# Shaping a nanobody against flagellar protein FliT

The nanobody covers a helical surface of FliT, a flagellar protein from Gammaproteobacteria. Leucines, a methionine and a tryptophan give this surface a nonpolar patch, bordered by acidic and basic side chains.

Target sequence: MTFTADGWAQRIKLLRLMSVEMLELAQAGGWDQVTEWEAKRRRLLEELFQQTPPAELAPALEEAARAALASDARLLELACEERDRLGDYLKSFGQGRRVRHAYQTF

Starting nanobody: QVQLQESGGGLVQAGGSLRLSCAASGHISRIENIGWFRQAPGKEREFVGAINWRGGSTSYADSVKDRFTISRDNAKNTVYLEMNNLKPEDTAVYYCAAELVDTGNVPDPGYYGYWGQGTQVTVSS

A model of the two together, with the target as the first chain:
Amino acid sequence: MTFTADGWAQRIKLLRLMSVEMLELAQAGGWDQVTEWEAKRRRLLEELFQQTPPAELAPALEEAARAALASDARLLELACEERDRLGDYLKSFGQGRRVRHAYQTF
Amino acid sequence: QVQLQESGGGLVQAGGSLRLSCAASGHISRIENIGWFRQAPGKEREFVGAINWRGGSTSYADSVKDRFTISRDNAKNTVYLEMNNLKPEDTAVYYCAAELVDTGNVPDPGYYGYWGQGTQVTVSS
Repeated sequence: MTFTADGWAQRIKLLRLMSVEMLELAQAGGWDQVTEWEAKRRRLLEELFQQTPPAELAPALEEAARAALASDARLLELACEERDRLGDYLKSFGQGRRVRHAYQTF
Repeated sequence: QVQLQESGGGLVQAGGSLRLSCAASGHISRIENIGWFRQAPGKEREFVGAINWRGGSTSYADSVKDRFTISRDNAKNTVYLEMNNLKPEDTAVYYCAAELVDTGNVPDPGYYGYWGQGTQVTVSS
């Protein structure tokens, strides 16, 4: 589908907004939603880069794509922090289960 | 962030009516459109209709045009889907969803960022 200039502008706006919303979701712990949004944003990027944008919007598209990459870098940092925190929790939970089990088997 | 919650689903006889509700909360000022979608078992999610959050303009899929009506209660931040003359083919889980920009492609679920949990509508023959 060929987009009008307004249709291009709105989709570039959506691309930037999705990147911001994904960071907010990640900070609130909503990683399942982040995954869903990433897939939608990837689809949008593919859609936009299948066609030549209006010349006046090409810089905005490039900037929105760069912002998406910067957002991905930040998301990766947050995901690694969450993975590490969850791993520490599971270690504590496993230790608690072993202690409880030991008391119960005497 | 925006939270959406559907309610009002249930079992109804063919030819009957139901009204679904979609209550919006959180950062509702970010909403441009609320869309209704439905998904029957083994099928893809299908567009039903949508309403522009601020302007109130509506659009509908051809299959439900003249039977379904979408309206909004601004005081309650709630969108309604009134379904009349229901048919067994209308049986599905119904979802409301929020579009945060006006892409001009309201029927595409890929442009909707926030979704409700869904409510089951079953139309018996």

All structures and outcomes here are computed, not measured, and each effect comes from comparing predicted interfaces. Numbering runs sequentially along each chain, without an antibody scheme.

The starting binder makes most of its contacts through CDR3, while Arg30 in CDR1 forms salt bridges with target Glu21 and Glu24. Each variant is built on and compared with the baseline, the best design so far.

## V101I

Problem: What happens when binder Val101, in CDR3, grows by one carbon to isoleucine?

Solution: Predicted affinity is much lower. Valine rests against target Lys13 and Leu14, whereas the isoleucine variant cannot be placed reliably on FliT. Both side chains are nonpolar and branched, so limited room is a plausible cause.

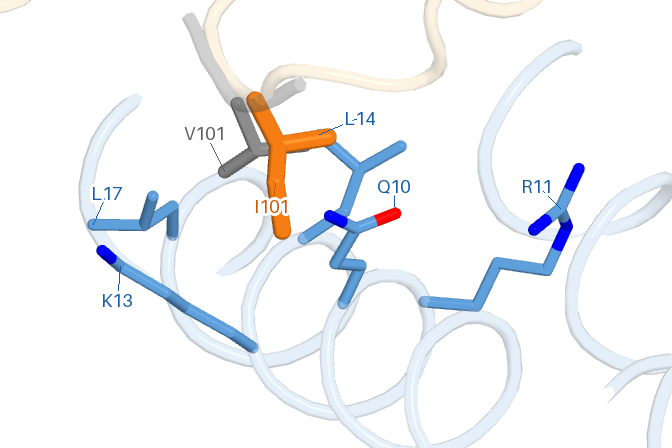
V101I is shown with the old side chain in gray, the new one in orange and target residues, including Lys13 and Leu14, in blue. Each close-up shows one of several predicted models, with close polar atoms joined by dashes; the text goes by what most predictions agree on, which may be fewer bonds.

## V101R, N105P and Y114K

Problem: How does CDR3 respond to arginine at 101, proline at 105 and lysine at 114?

Solution: Computed binding drops sharply, and no dependable binding mode emerges. In the baseline, binder Tyr114 hydrogen bonds to target Glu21 and lies against Trp37, while binder Asn105 only grazes target Arg11. Losing the ring, charging the valine site or stiffening the loop could each contribute.

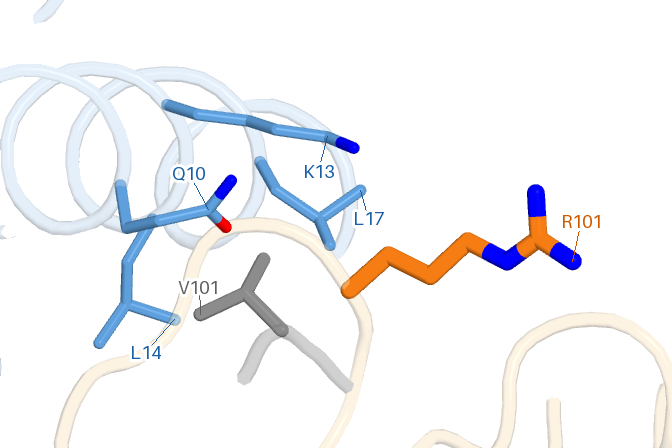
V101R is overlaid on the earlier design's pose, near target Gln10, Lys13, Leu14 and Leu17.

## V101L

Problem: Leucine branches farther from the backbone than valine. How does it fare at binder position 101?

Solution: The substitution is predicted to destabilize the complex severely. Valine's fit against target Lys13 and Leu14 gives way to an uncertain placement. Taken with isoleucine, this suggests that being nonpolar is not enough and that the side chain must also be compact.

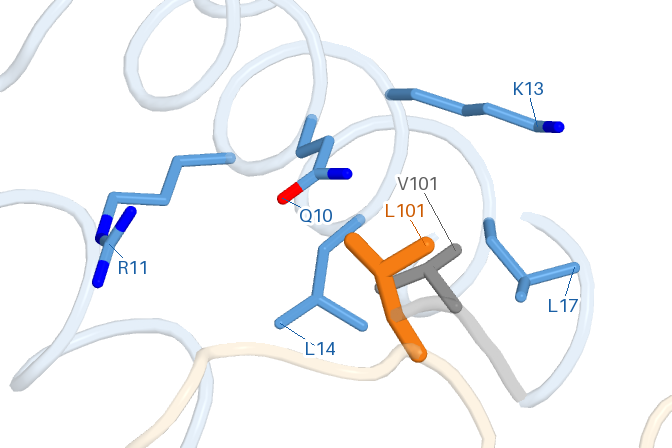
V101L appears beside target Gln10, Arg11, Lys13, Leu14 and Leu17.

## G113F

Problem: What follows from giving Gly113, in the binder's CDR3, a phenylalanine ring?

Solution: Predicted affinity is essentially unchanged, and glycine stays. The backbone hydrogen bond to target Trp37 persists, and the ring adds packing against Leu14, Met18, Trp37 and Lys40. Binder Arg30, Val101 and Thr103 also gain packing. The contacts do not explain why these additions bring no benefit.

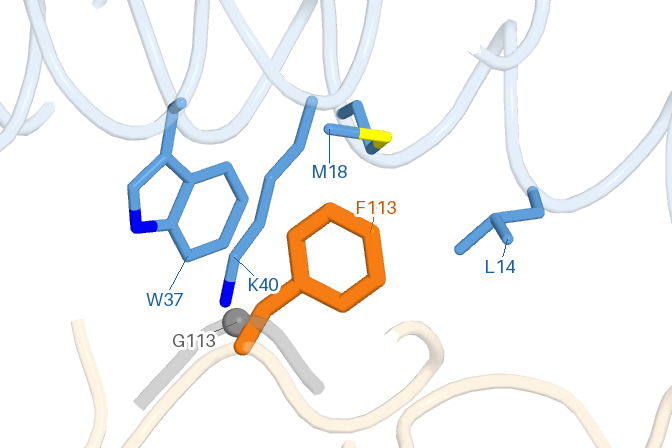
G113F is drawn among target Leu14, Met18, Trp37 and Lys40.

## T103H, Y111L and G113R

Problem: What is the joint effect of histidine at 103, leucine at 111 and arginine at 113 in CDR3?

Solution: Computed binding goes far down, leaving the binder's position unresolved. Baseline Tyr111 hydrogen bonds to target Arg11 and Glu47, which a leucine side chain cannot do. Histidine also adds bulk near target Arg11, and the new arginine may be repelled by target Lys40. These possible costs cannot be separated.

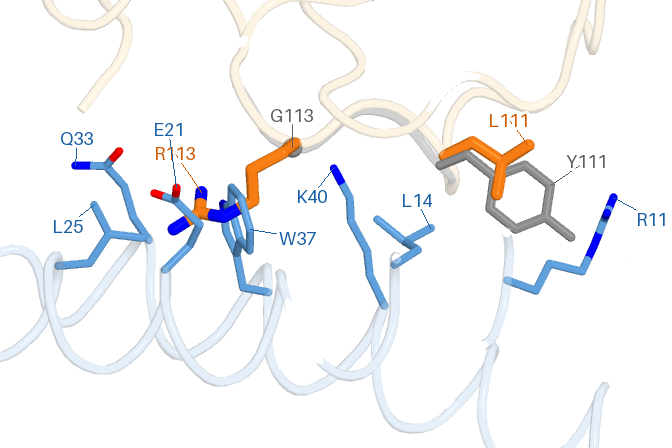
Y111L and G113R are laid onto the earlier design's pose, with target residues including Arg11, Leu14, Trp37 and Lys40.

## T103L

Problem: What does exchanging the small, polar Thr103 of CDR3 for leucine do?

Solution: Predicted affinity is lower. The threonine's backbone hydrogen bonds to target Arg11, and with leucine the model finds no convincing arrangement. Leucine has the same backbone atoms, so its larger side chain may disturb how the loop presents them.

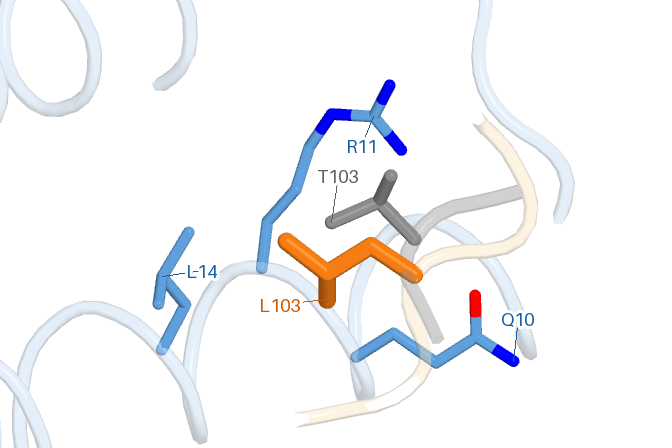
T103L is shown near target Gln10, Arg11 and Leu14.

## G110D

Problem: How does the complex respond when binder Gly110, in CDR3, becomes a negatively charged aspartate?

Solution: Computed binding goes up. Glycine only brushes target Lys40 and Arg43, whereas aspartate forms a salt bridge with Arg43. Binder Val101 also gains packing against target Gln10. Matching an acid to this basic edge probably explains the gain, and G110D is carried forward in the new baseline.

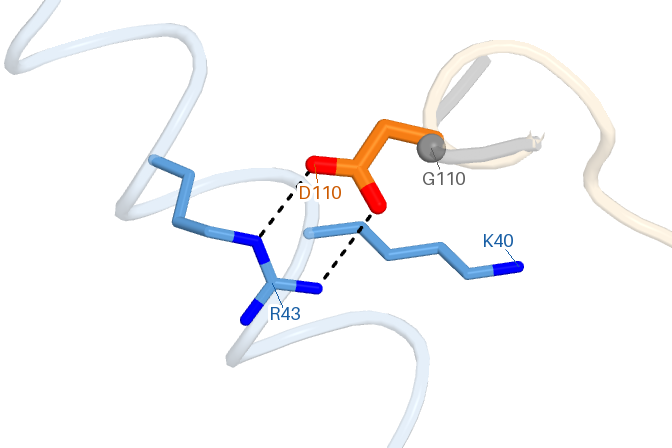
G110D appears with target Lys40 and Arg43.

## T103Y

Problem: With Asp110 in place, what does tyrosine do at binder position 103?

Solution: Predicted affinity falls steeply. In this baseline, Thr103 both leans on target Arg11 and bonds to it through the backbone, but the tyrosine variant has no trustworthy placement. As with leucine, excess bulk is a reasonable inference, and keeping a hydroxyl does not compensate.

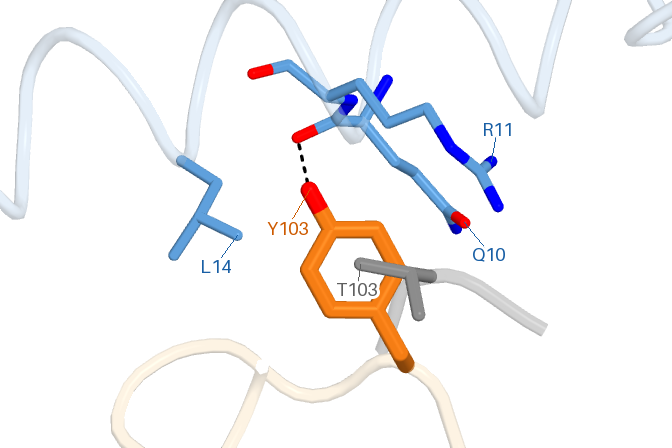
T103Y is drawn beside target Gln10, Arg11 and Leu14.

## G113Y

Problem: What happens when binder Gly113 becomes tyrosine, an aromatic residue with a polar tip?

Solution: This is predicted to destabilize the complex greatly. Like phenylalanine, tyrosine contacts target Leu14, Met18, Trp37 and Lys40 and keeps the backbone bond to Trp37. Binder Arg30 gains packing against target Glu21, but binder Val101 loses target Gln10, and binder Tyr111 loses its hydrogen bond to target Arg11.

Accommodating the ring may shift the rest of the loop. The hydroxyl cannot take all the blame, because phenylalanine was tested without Asp110.

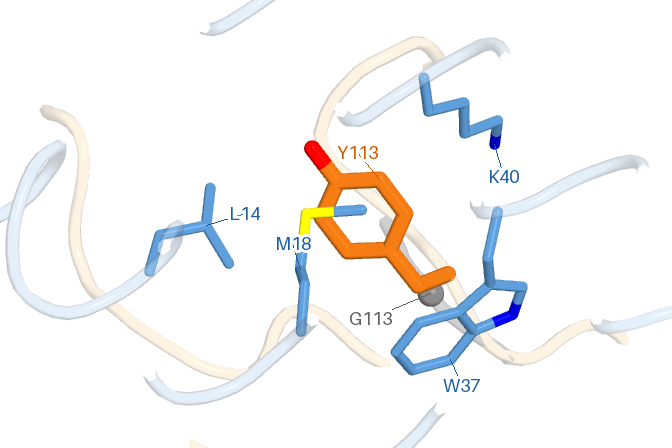
G113Y is shown among target Leu14, Met18, Trp37 and Lys40.

## D102E, Y111F and Y112F

Problem: What comes of lengthening the acid at 102 and removing the hydroxyls at 111 and 112, all in CDR3?

Solution: Computed binding is much weaker. Binder Phe111 still lies against target Arg11 and Leu14, but it trades Leu44 for Gln10 and lacks the hydrogen bonds to Arg11 and Glu47. Binder residue 112 loses its backbone bond to target Lys40, while residue 102 remains marginal to target Gln10.

Elsewhere, binder Tyr114 gains packing against target Glu21, but the binder loses Leu100's contact with target Leu17, Thr103's backbone bond and Asp110's salt bridge. The hydroxyls may help align the whole loop, although no single substitution is isolated.

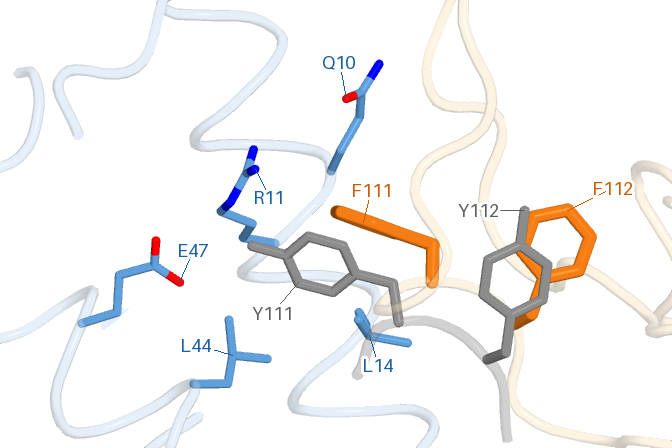
Y111F and Y112F appear with target Gln10, Arg11, Leu14, Leu44 and Glu47.

## I28T

Problem: How does a smaller, more polar threonine compare with Ile28 in the binder's CDR1?

Solution: Predicted affinity stays about level. Neither residue makes a lasting contact with FliT, which probably explains the indifference. The baseline keeps isoleucine.

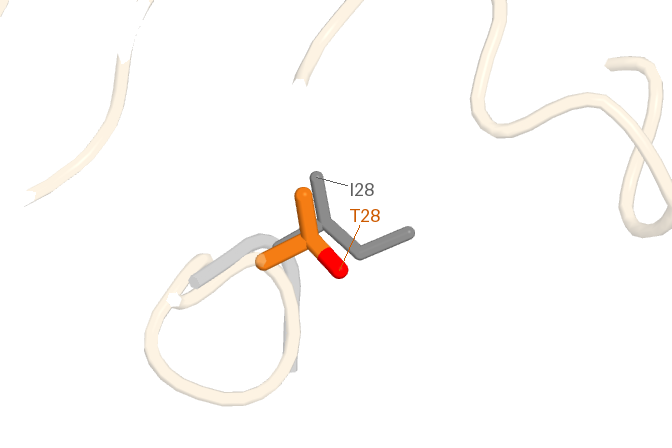
I28T is shown with no target residue close enough to draw.

## V101I, D102S and D110G

Problem: What results from combining isoleucine at 101, serine at 102 and a return to glycine at 110 in CDR3?

Solution: Computed binding declines heavily, with no well-defined complex. Glycine cannot form the salt bridge to target Arg43, and isoleucine replaces a valine nestled against target Gln10, Lys13 and Leu14. Earlier single variants argue against both changes, while serine's share is unknown.

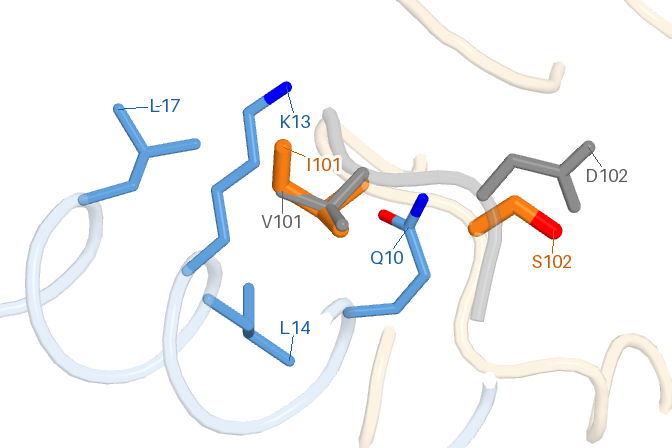
V101I and D102S are drawn near target Gln10, Lys13, Leu14 and Leu17.

## D102H

Problem: What happens when histidine replaces Asp102 in the binder's CDR3?

Solution: Predicted affinity goes down. Both residues merely skim target Gln10, so the contacts do not account for the loss. Aspartate's charge or size might support the loop between binder Val101 and Thr103.

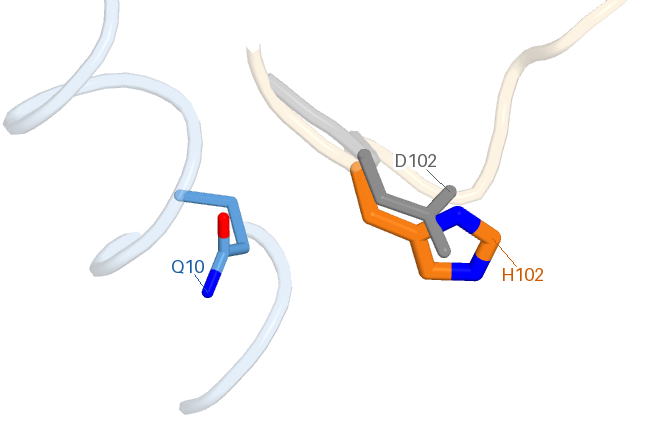
D102H appears next to target Gln10.

## L100W, D110Y and Y111N

Problem: How does CDR3 fare with tryptophan at 100, tyrosine at 110 and asparagine at 111?

Solution: The set is predicted to destabilize the complex strongly, and the binder has no reliable orientation. In the baseline, Leu100 touches target Leu17, Asp110 pairs with target Arg43, and Tyr111 bridges target Arg11 and Glu47. Added bulk, lost charge and shorter reach are all possible causes.

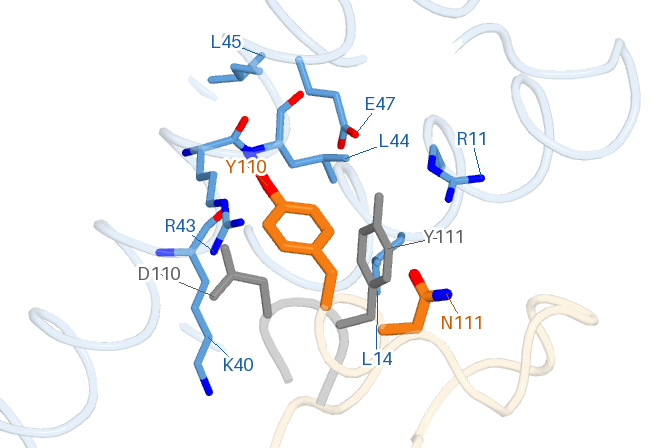
D110Y and Y111N are shown with target residues including Arg11, Leu14, Arg43 and Glu47.

## P109E

Problem: What is the effect of replacing the rigid Pro109 of CDR3 with a flexible, acidic glutamate?

Solution: Computed binding hardly moves, so proline remains. Either residue makes only glancing contact with target Lys40. Glutamate forms no salt bridge, suggesting that merely lying near an opposite charge is not enough.

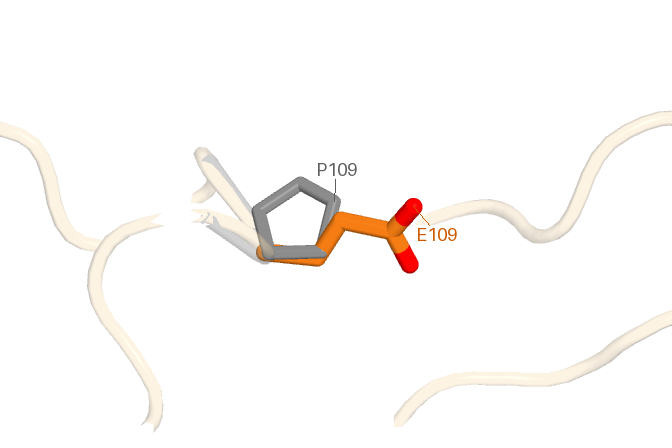
P109E is shown without target residues, as none is near enough to draw.

## R30Y, G113R and Y114P

Problem: What happens with tyrosine at 30 in CDR1, plus arginine at 113 and proline at 114 in CDR3?

Solution: Predicted affinity is far lower, and the binding geometry is uncertain. Tyrosine cannot reproduce Arg30's salt bridges to target Glu21 and Glu24. Proline lacks the hydroxyl and aromatic ring that binder Tyr114 offers target Glu21 and Trp37, and arginine may crowd position 113. Any of these could matter.

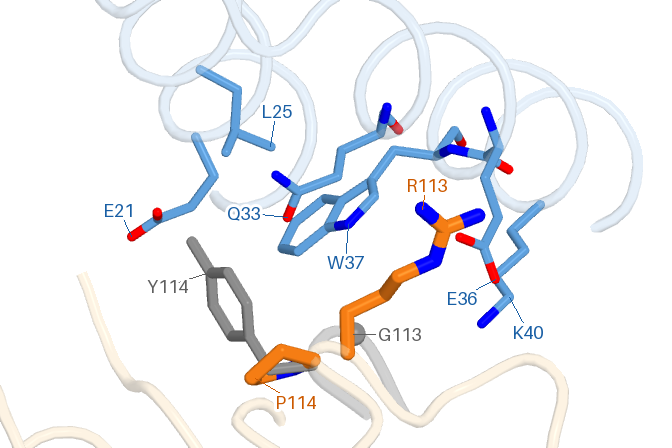
G113R and Y114P are superimposed on the earlier design's pose, near target residues including Glu21, Trp37 and Lys40.

## R54I, D108N and P109E

Problem: What does isoleucine at 54 in CDR2 do alongside asparagine at 108 and glutamate at 109 in CDR3?

Solution: Predicted affinity is higher, and all three substitutions join the baseline. Binder positions 54 and 108 have no persistent target contact before or after, and 109 still only grazes target Lys40, so the contacts leave the gain unexplained. P109E alone makes little difference, which points to the other substitutions or the combination, perhaps acting through loop shape.

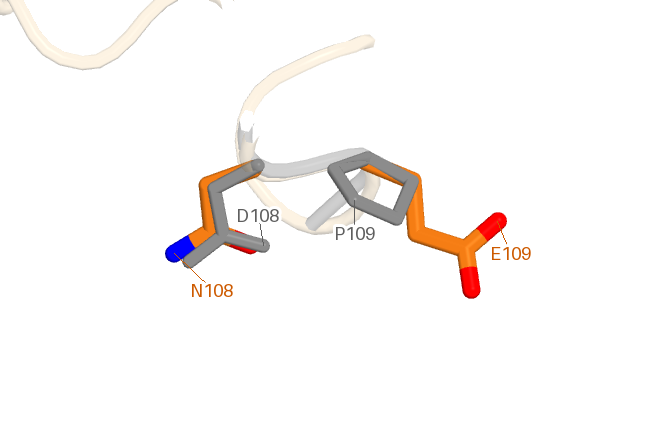
P109E and D108N appear with no target residue within drawing range.

## The resulting design

The best design carries R54I, D108N, P109E and G110D. Its predicted affinity is much higher than that of the starting nanobody, and its interface is modelled with moderate confidence.

Final nanobody: QVQLQESGGGLVQAGGSLRLSCAASGHISRIENIGWFRQAPGKEREFVGAINWIGGSTSYADSVKDRFTISRDNAKNTVYLEMNNLKPEDTAVYYCAAELVDTGNVPNEDYYGYWGQGTQVTVSS

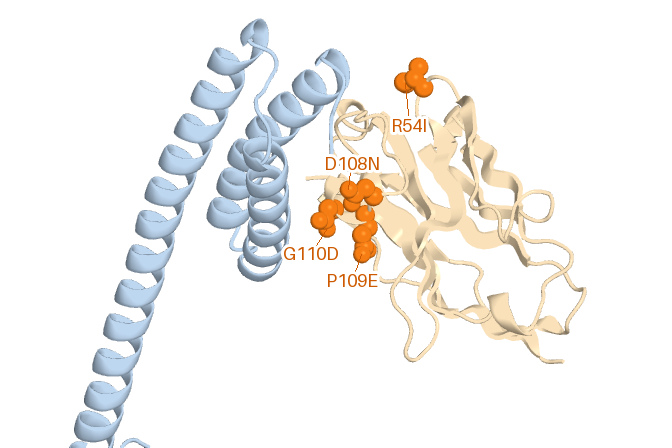
The whole complex shows FliT in pale blue and the nanobody in pale orange, with side chains that differ from the start as orange spheres.

## What FliT wants from a binder

The predictions favor nonpolar packing flanked by matched charges. At the edges, they favor a base at binder position 30 for target Glu21 and Glu24, and aspartate at 110 for target Arg43. For packing, a compact valine at 101 fits target Gln10, Lys13 and Leu14, while leucine at 100 meets target Leu17.

Tyrosines appear to suit binder positions 111 and 114, although the evidence comes from combined substitutions. Their rings cover target Leu14 and Trp37, respectively, with Tyr111 hydrogen bonding to target Arg11 and Glu47, and Tyr114 to target Glu21. The backbones of binder Tyr112 and Gly113 add bonds to target Lys40 and Trp37.

On the binder, the predictions argue against enlarging Val101 or Thr103, placing histidine at 102, or stripping the interface tyrosines of their hydroxyls. They favor leaving glycine at 113, where an aromatic ring adds contacts but at best leaves computed binding unchanged.